Designing a minibinder against UbiX

The surface our binder covers is made of an exposed beta strand and the helices on either side of it, with many hydrophobic side chains and some charged ones around the rim. It belongs to UbiX, annotated as a 3-polyprenyl-4-hydroxybenzoate carboxy-lyase, from Alphaproteobacteria. Every structure you will meet here, and every gain, loss or tie, is a computational estimate rather than a measurement.

Here is the target: MSAPLTPPRVILGVAGASGAVLALEAARHLQTIGAEIDLVASTAAERTLSEEIGPDAFGALSGMATRCHEIGNIGADIASGSVPVSGMIVAPCSMRSLAAIAHGLDDNLLTRAASVQLKERRGWCC

And here is the 64-residue starting binder: DDDFAEEAVERLRSRRGLRLYPASTDDPFEFLREVVEVLAEADNALVIIVGDGAYIFIDPDPPR

Co-folded model of the target and the binder:
């Protein structure tokens, strides 16, 4: 690992699909490599975390994150491409979110952030 | 179900010049660890984990 003063910044998206434990595992691995975590969880994901893991799971996940963003805040810095991020992982992803990302719908912060990572910002970085 | 996910994955492949990264393992937790390490070094990568076996990895273009 090179040791820059700016650790990698990764967006962790969490949708309401089976396998909520994958969100916690992703966060744990991101922490292990020293990455900053921008968490974006849908309301359904909060429920799935509670149902599959326990009532404290969303709080635990949020406590691992560097920044927590509201799913409806499409004005967040990660939604505009104004900040450099290393990438985004959606774990787990719902079929609804997958379809929205595939069709470029950008209807909430999770899908908007994914669109920023795709190709719309490729050419602005020197 | 599987048909819907397959269609969405194919649409992503065709839109962005994505590379579908085949999992080196059937274990989604091991694949997740591998992908996280790649994301730390990437620029504009996007990874989507759907169900037990649908993994989508976008390898960012190298700088020109």
């Amino acid at each position: 690992m090179s040791a820059p003063l700016t650790p990698p910044r990764v967006i962790l998206g969490v949708a309401g699909a089976s396998g909520a434990v994958l969100a916690l595992e992703a966060a744990r691995h991101l922490q292990t490599i020293g990455a900053e975590i921008d968490l974006v969880a849908s309301t359904a994901a909060e429920r799935t975390l509670s149902e599959e893991i326990g009532p404290d799971a969303f709080g635990a996940l949020s406590g691992m994150a560097t920044r927590c963003h509201e799913i409806g805040n499409i004005g967040a810095d990660i939604a505009s491409g104004s900040v450099p991020v290393s990438g985004m992982i959606v774990a787990p992803c719902s079929m609804r979110s997958l379809a929205a990302i595939a069709h470029g719908l950008d209807d909430n912060l999770l899908t908007r952030a994914a669109s920023v990572q795709l190709k719309e910002r490729r050419g602005w970085c020197c | 179900d599987d048909d819907f996910a397959e269609e969405a994955v194919e649409r992503l492949r065709s839109r962005r010049g994505l590379r579908l990264y085949p999992a080196s393992t059937d274990d989604p937790f091991e694949f997740l660890r591998e992908v996280v390490e790649v994301l730390a070094e990437a620029d504009n990568a996007l990874v989507i984990i759907v169900g037990d076996g649908a993994y989508i990895f976008i390898d960012p273009d190298p700088p020109r």

The binder's first helix lies along the target helix running from M95 to H103, and its second lies against the target helix from V21 to I33. Its first strand pairs with the target's backbone at M88, V90 and C93. Mutations are always in the binder, and each trial is built on and compared with the current lead, our best design so far.

We begin with R15L, in the first helix, where the arginine hydrogen-bonds to the backbone of the target's A102. The thing to know about R15L is that it leaves the predicted interaction about where it was. Leucine cannot make that bond and finds no lasting contact, so the bond probably contributes little. We keep the starting design.

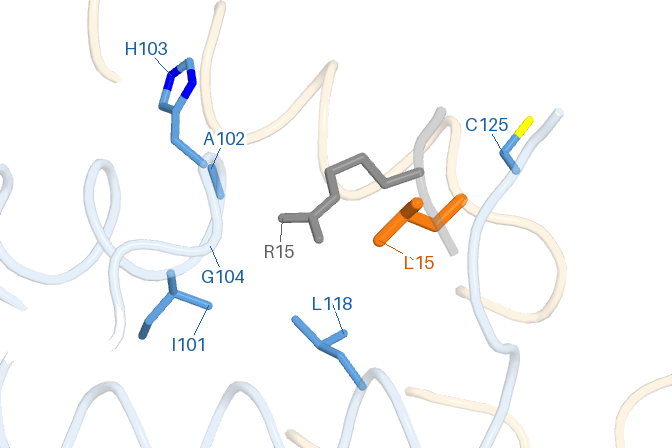
R15L near the target's A102 and H103, with the old side chain in gray, the new one in orange and target residues in blue. Dashes in these pictures mark polar contacts in a single prediction; a bond that most other predictions lack is treated as absent in the text.

Next is A42I, at a loop alanine that just grazes the target's S86. Introduced into the current lead, it produces no net change in computed binding. Isoleucine also only grazes S86, while the binder's L39 and A40 lose touch with the target's G87 and P8. The extra bulk seems to have nothing to fill, and we leave it out.

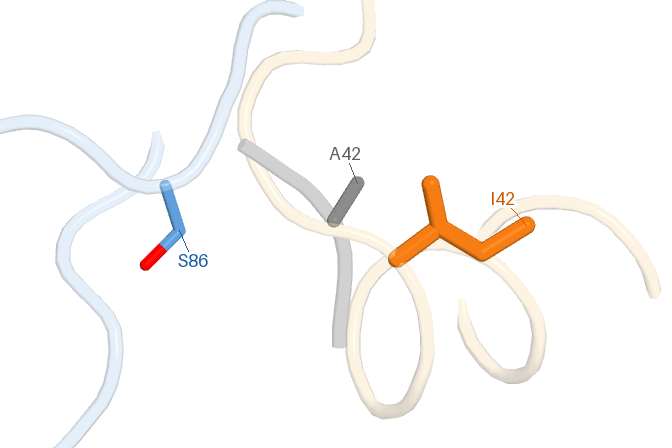
A42I beside the target's S86.

A45V alters the loop leading into the first strand, where the alanine's backbone hydrogen-bonds to the target's S86 and M88. In comparison to the current lead, this binder shows essentially no change in predicted affinity. Valine keeps the M88 bond and gives up the one to S86, which suggests that the latter is dispensable. The lead stands.

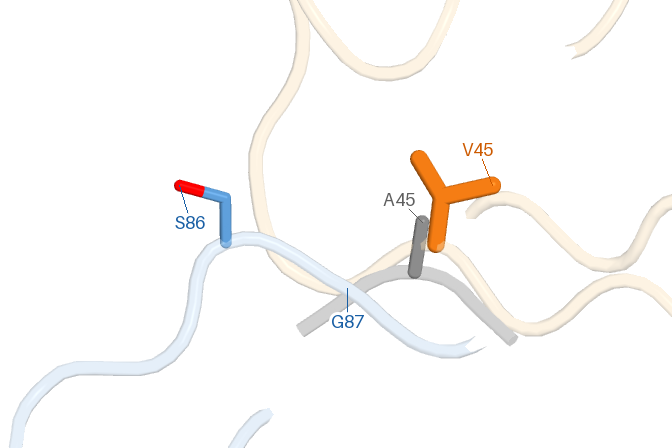
A45V with the target's S86 and G87.

L18F replaces a loop leucine that brushes the target's L118. For the binder carrying it, the modelled association is on par with the current lead. The ring does settle against L118, but the binder's A40 slips off the target's P8, and there is no net benefit to carry forward.

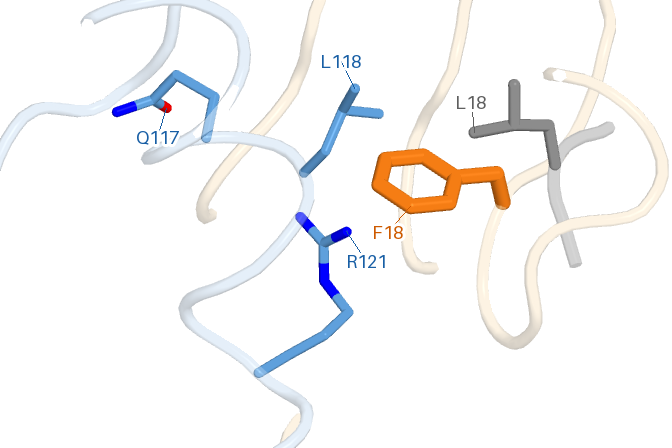
L18F near the target's Q117, L118 and R121.

Now take L12F and L32Y together. In the first helix, L12 rests on the target's I101 and A102; in the second, L32 sits among the target's L22, E25, A26 and I89. This pair is predicted to weaken the interaction. The binder can no longer be placed reliably, so we have no new contacts to read. A ring may be too large for either snug site, but we cannot say which, and both mutations are dropped.

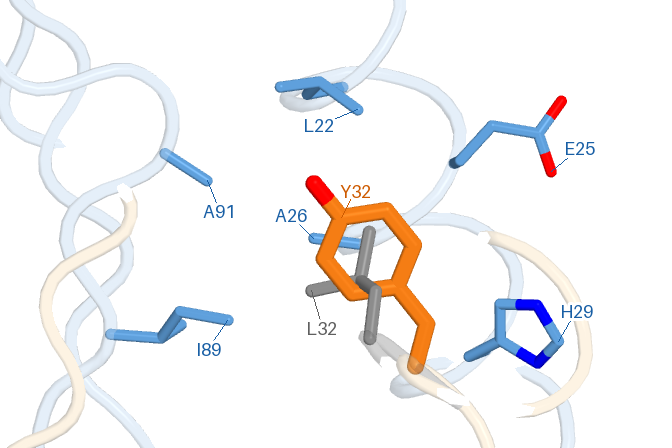
L32Y among the target's L22, E25, A26 and I89.

R33L changes a second-helix arginine that leans on the target's H29. Put into the current lead, it makes no real difference to computed binding. Leucine leans on H29 too, so this contact apparently needs only a stretch of hydrocarbon, with or without a charge. Arginine stays.

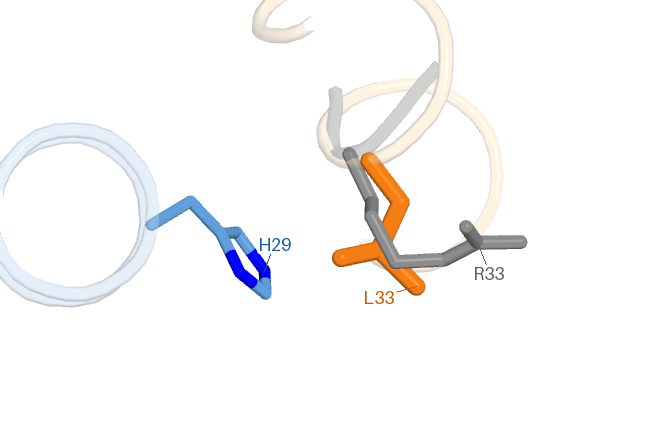
R33L against the target's H29.

D1E lengthens the binder's first residue, which has no stable contact with the target. Compared with the current lead, predicted affinity is about the same. Glutamate reaches just far enough to brush the target's M95, presumably too lightly to matter, and we move on without it.

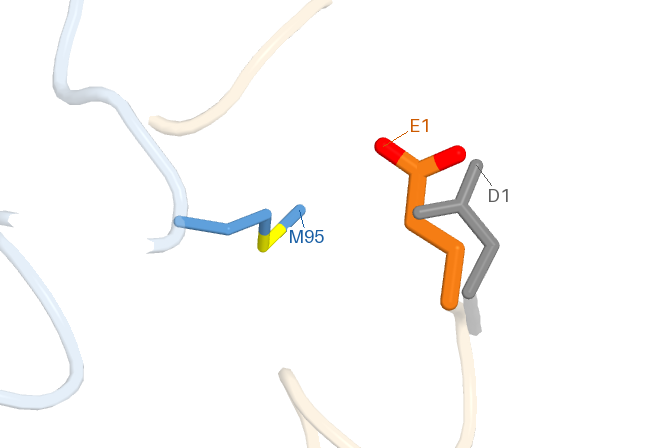
D1E near the target's M95.

The next trial combines E37F and A45E. E37, in the second helix, skims the target's I33, and A45 makes those backbone bonds to the target's S86 and M88. For this binder, the modelled association is disfavored relative to the current lead, and no trustworthy bound arrangement emerges. An exposed ring or a charge beside the strand pairing could be responsible, but the trial does not separate them. Neither is kept.

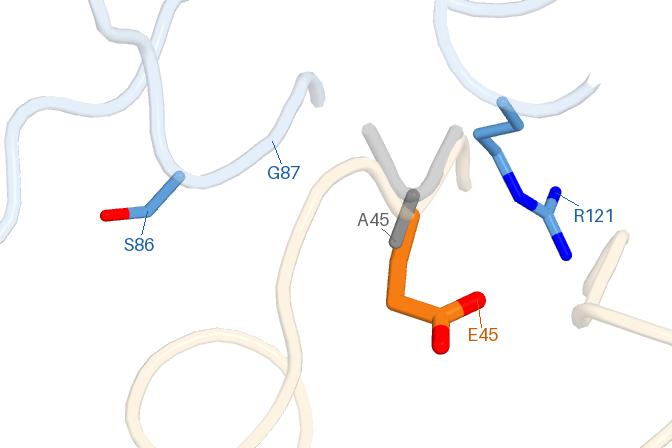
A45E near the target's S86, G87 and R121.

V47W comes paired with P62T. V47, in the first strand, bonds to the backbone of the target's M88 and V90 and rests against I89, while P62 in the tail has no persistent contact. Together they leave the predicted interaction much as it was. Tryptophan keeps the backbone bonds but loses I89, threonine stays clear, and the binder's N44 gains a backbone bond to the target's R121. Strand pairing runs through the main chain, which may explain the tolerance. The lead is unchanged.

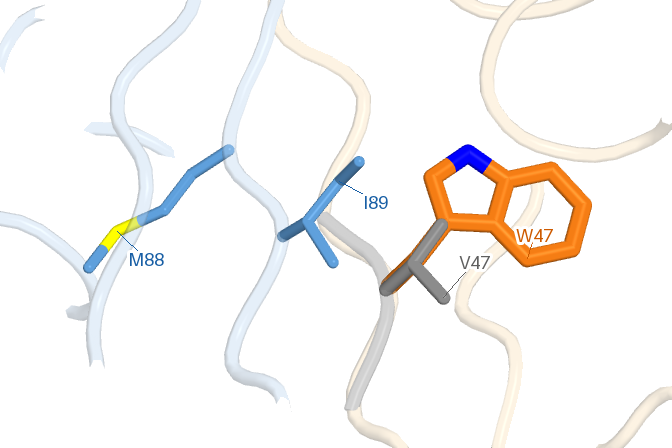
V47W beside the target's M88 and I89.

R16Y sits at the end of the first helix, where the arginine lies against the target's K119. Introduced into the current lead, it produces a gain in predicted binding. Tyrosine lies on the target's L118 instead, although the binder's R11 loses its hydrogen bond to H103 and its I48 loses contact with I101. A ring on a leucine is plausibly a better match than two positive side chains together. This becomes the current lead.

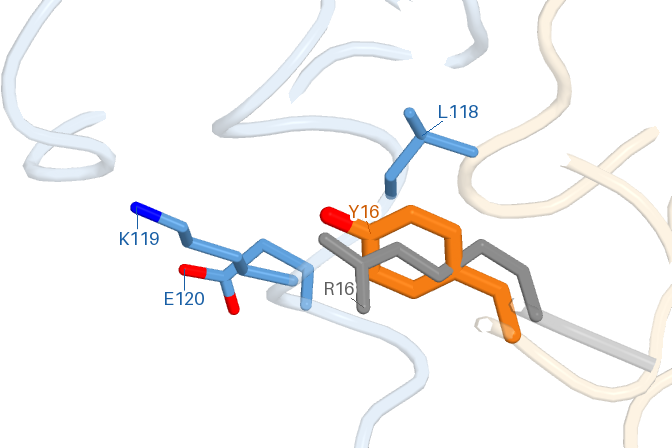
R16Y with the target's L118, K119 and E120.

A5W enlarges a first-helix alanine that touches the target's M95. In comparison to the current lead, the binder shows no appreciable change in computed affinity. Tryptophan contacts the target's L98 in place of M95, apparently trading one hydrophobic partner for another. We keep alanine.

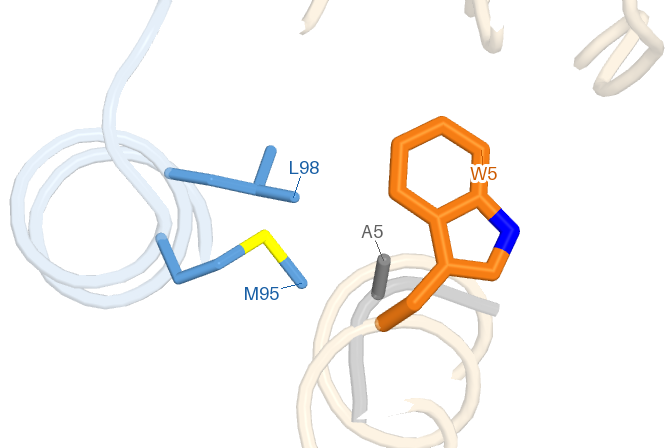
A5W near the target's M95 and L98.

Y16F removes the hydroxyl from the tyrosine lying on the target's L118. The modelled association is on par with the current lead. Phenylalanine holds on to L118 and also meets the target's R122, through both packing and a backbone hydrogen bond. I infer that the ring matters more than the hydroxyl, and tyrosine remains.

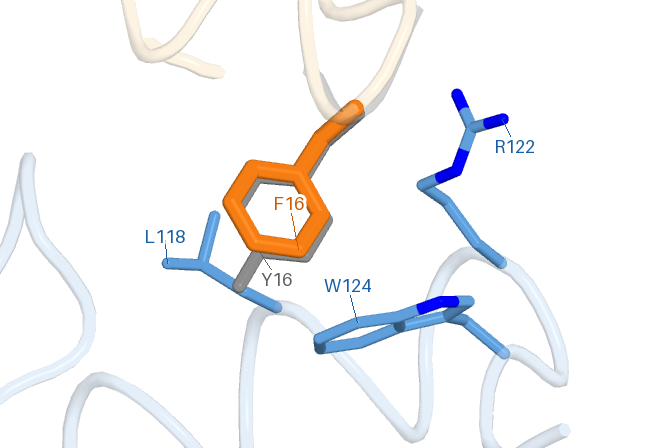
Y16F with the target's L118, R122 and W124.

L46F changes a first-strand leucine nestled against the target's M88, A114 and L118. The thing to know here is that the predicted interaction hardly moves. Phenylalanine meets the same residues, so this pocket seems content with either hydrophobic side chain. Leucine stays in.

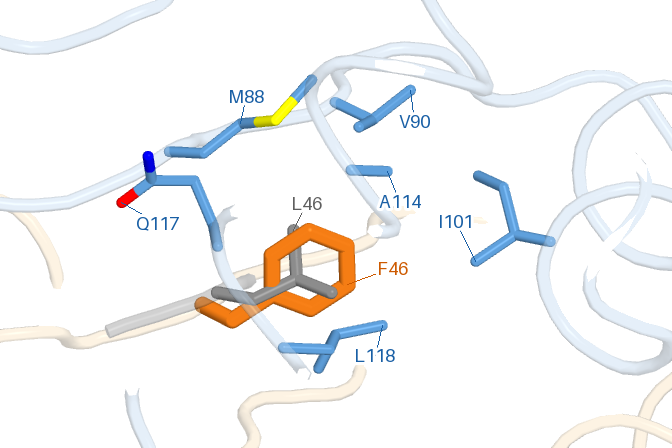
L46F among the target's M88, A114 and L118.

A8V enlarges the first-helix alanine facing the target's L98. Added to the current lead, it produces no net change in computed binding. Valine retains L98 and reaches the target's A102 as well, perhaps burying too little extra surface to count. It is not carried forward.

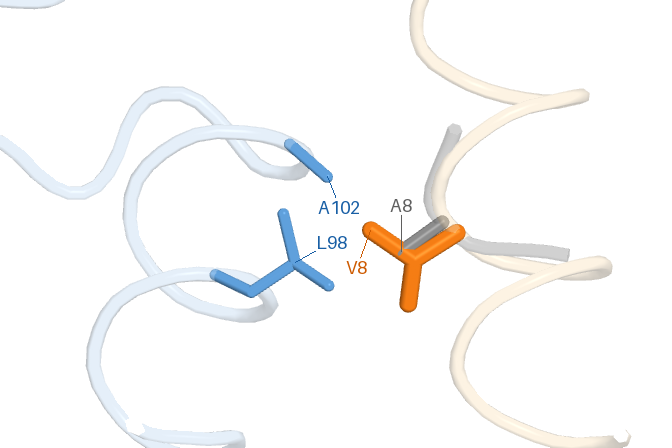
A8V facing the target's L98 and A102.

With A45P we return to the alanine whose backbone bonds to the target's S86 and M88. Against the current lead, this binder shows a gain in predicted affinity. Proline keeps only the M88 bond. Elsewhere, the binder's N44 gains a hydrogen bond to the target's G87 backbone and its V35 meets I89, while its L32 leaves L22. Valine made the same backbone bond without a gain, albeit in an earlier lead, so the likely benefit is that proline stiffens the loop in a suitable shape. We adopt it.

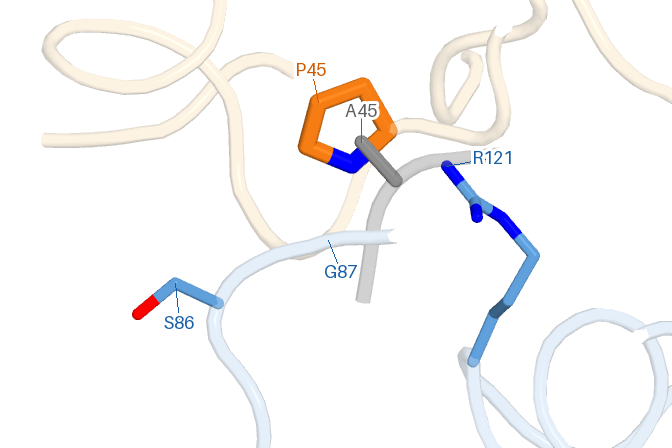
A45P with the target's S86, G87 and R121.

A8Y and L12I alter neighboring turns of the first helix, where A8 touches the target's L98 and L12 touches its I101 and A102. For the binder carrying both, the modelled association is favored over the current lead. Tyrosine spreads across the target's M95, L98, A99, A102 and H103, and isoleucine adds L118 to the old partners. The binder's V9 also reaches L98, while its F4 and Y16 lose the target's A99 and W124. Broader hydrophobic coverage is the probable reason, though we cannot divide the credit. Both enter the lead.

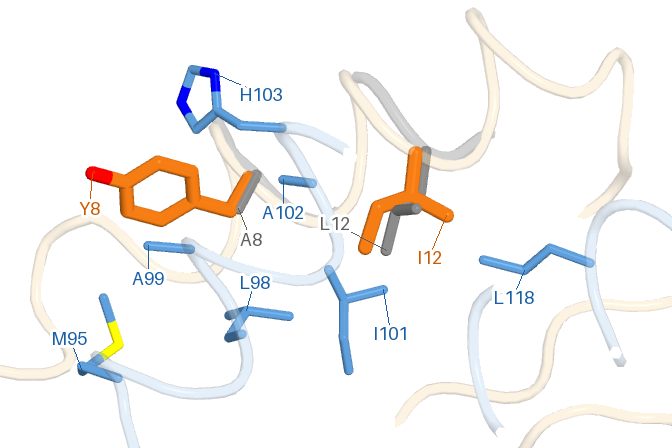
A8Y and L12I along the target's M95, L98, A99, I101, A102, H103 and L118.

Now consider N44D with D59A. In the current lead, the loop residue N44 hydrogen-bonds to the target's Q117 and G87 and, through its own backbone, to S86 and R121; D59 forms a salt bridge with that same R121. The pair is predicted to weaken the interaction. D44 rests against S86 and R121 and takes over the salt bridge, and A59 still touches R121, but the hydrogen bonds of N44 are gone. The new charge pairing apparently cannot replace them, and we discard both.

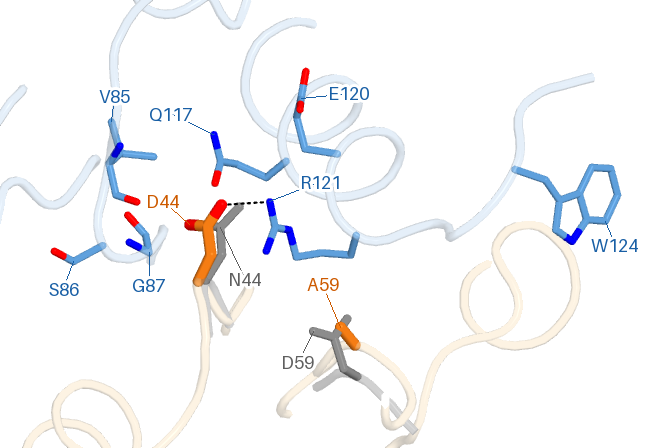
N44D and D59A near the target's S86, G87, Q117 and R121.

Then comes N44D alone, changing that hydrogen-bonding asparagine while D59 stays in place. Introduced into the current lead, it produces a loss in computed binding. Aspartate keeps the backbone bond to the target's S86 but loses those to G87, Q117 and R121, and the binder's D59 loses its salt bridge. This mutation is therefore costly by itself, probably because aspartate's side chain cannot donate hydrogen bonds and brings a negative charge near the target's E120. Asparagine stays.

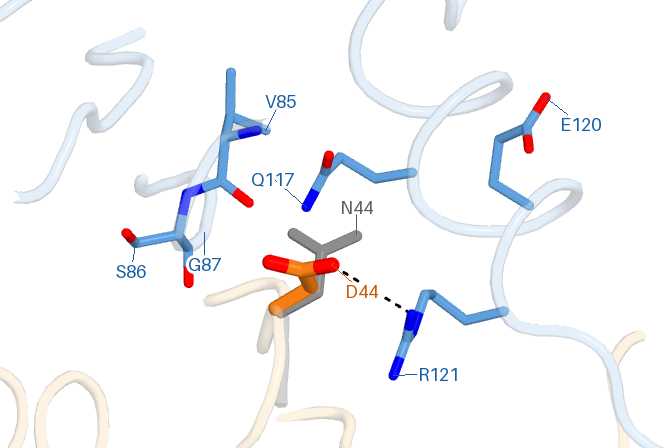
N44D with the target's S86, G87, Q117, E120 and R121.

F57I changes a phenylalanine in the second strand whose backbone hydrogen-bonds to the target's R121. In comparison to the current lead, this binder shows a large loss of predicted affinity. Isoleucine lacks that bond and only skims the target's L118 and R121. These contacts hardly explain so large a drop; the ring may also support the binder's own fold. We keep phenylalanine.

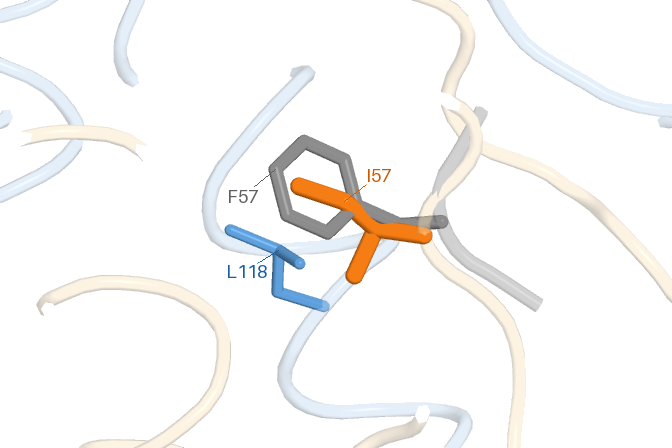
F57I near the target's L118.

The best design overall thus carries A8Y, L12I, R16Y and A45P. It is predicted to bind far better than the starting design, and its interface is modelled with confidence.

Its sequence is: DDDFAEEYVERIRSRYGLRLYPASTDDPFEFLREVVEVLAEADNPLVIIVGDGAYIFIDPDPPR

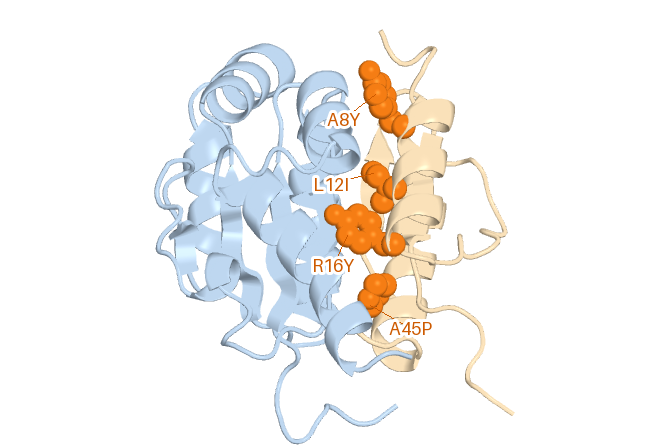
The final complex, with the target in pale blue, the binder in pale orange and the side chains that differ from the start as orange spheres.

So what does this target want? The predictions favor a binder strand, positions 46 to 50, that pairs with the target's backbone and covers M88, I89, C93 and L98 with hydrophobic side chains, entered through a proline at 45. On the first helix, they favor tyrosine at 8 together with isoleucine at 12 over the target's M95 to H103, and an aromatic ring at 16 against its L118. On the second, the binder's F29, L32, V35, V36 and L39 supply the hydrophobic face.

Around the target's R121, the predictions favor keeping asparagine at binder position 44 and phenylalanine at 57, with D59 providing a salt bridge whose separate worth is untested. Extra bulk at 5, 18, 42 or 46 brings no expected benefit. The changes they would have us avoid are aspartate at 44, the pairs L12F with L32Y and E37F with A45E, and above all isoleucine at 57.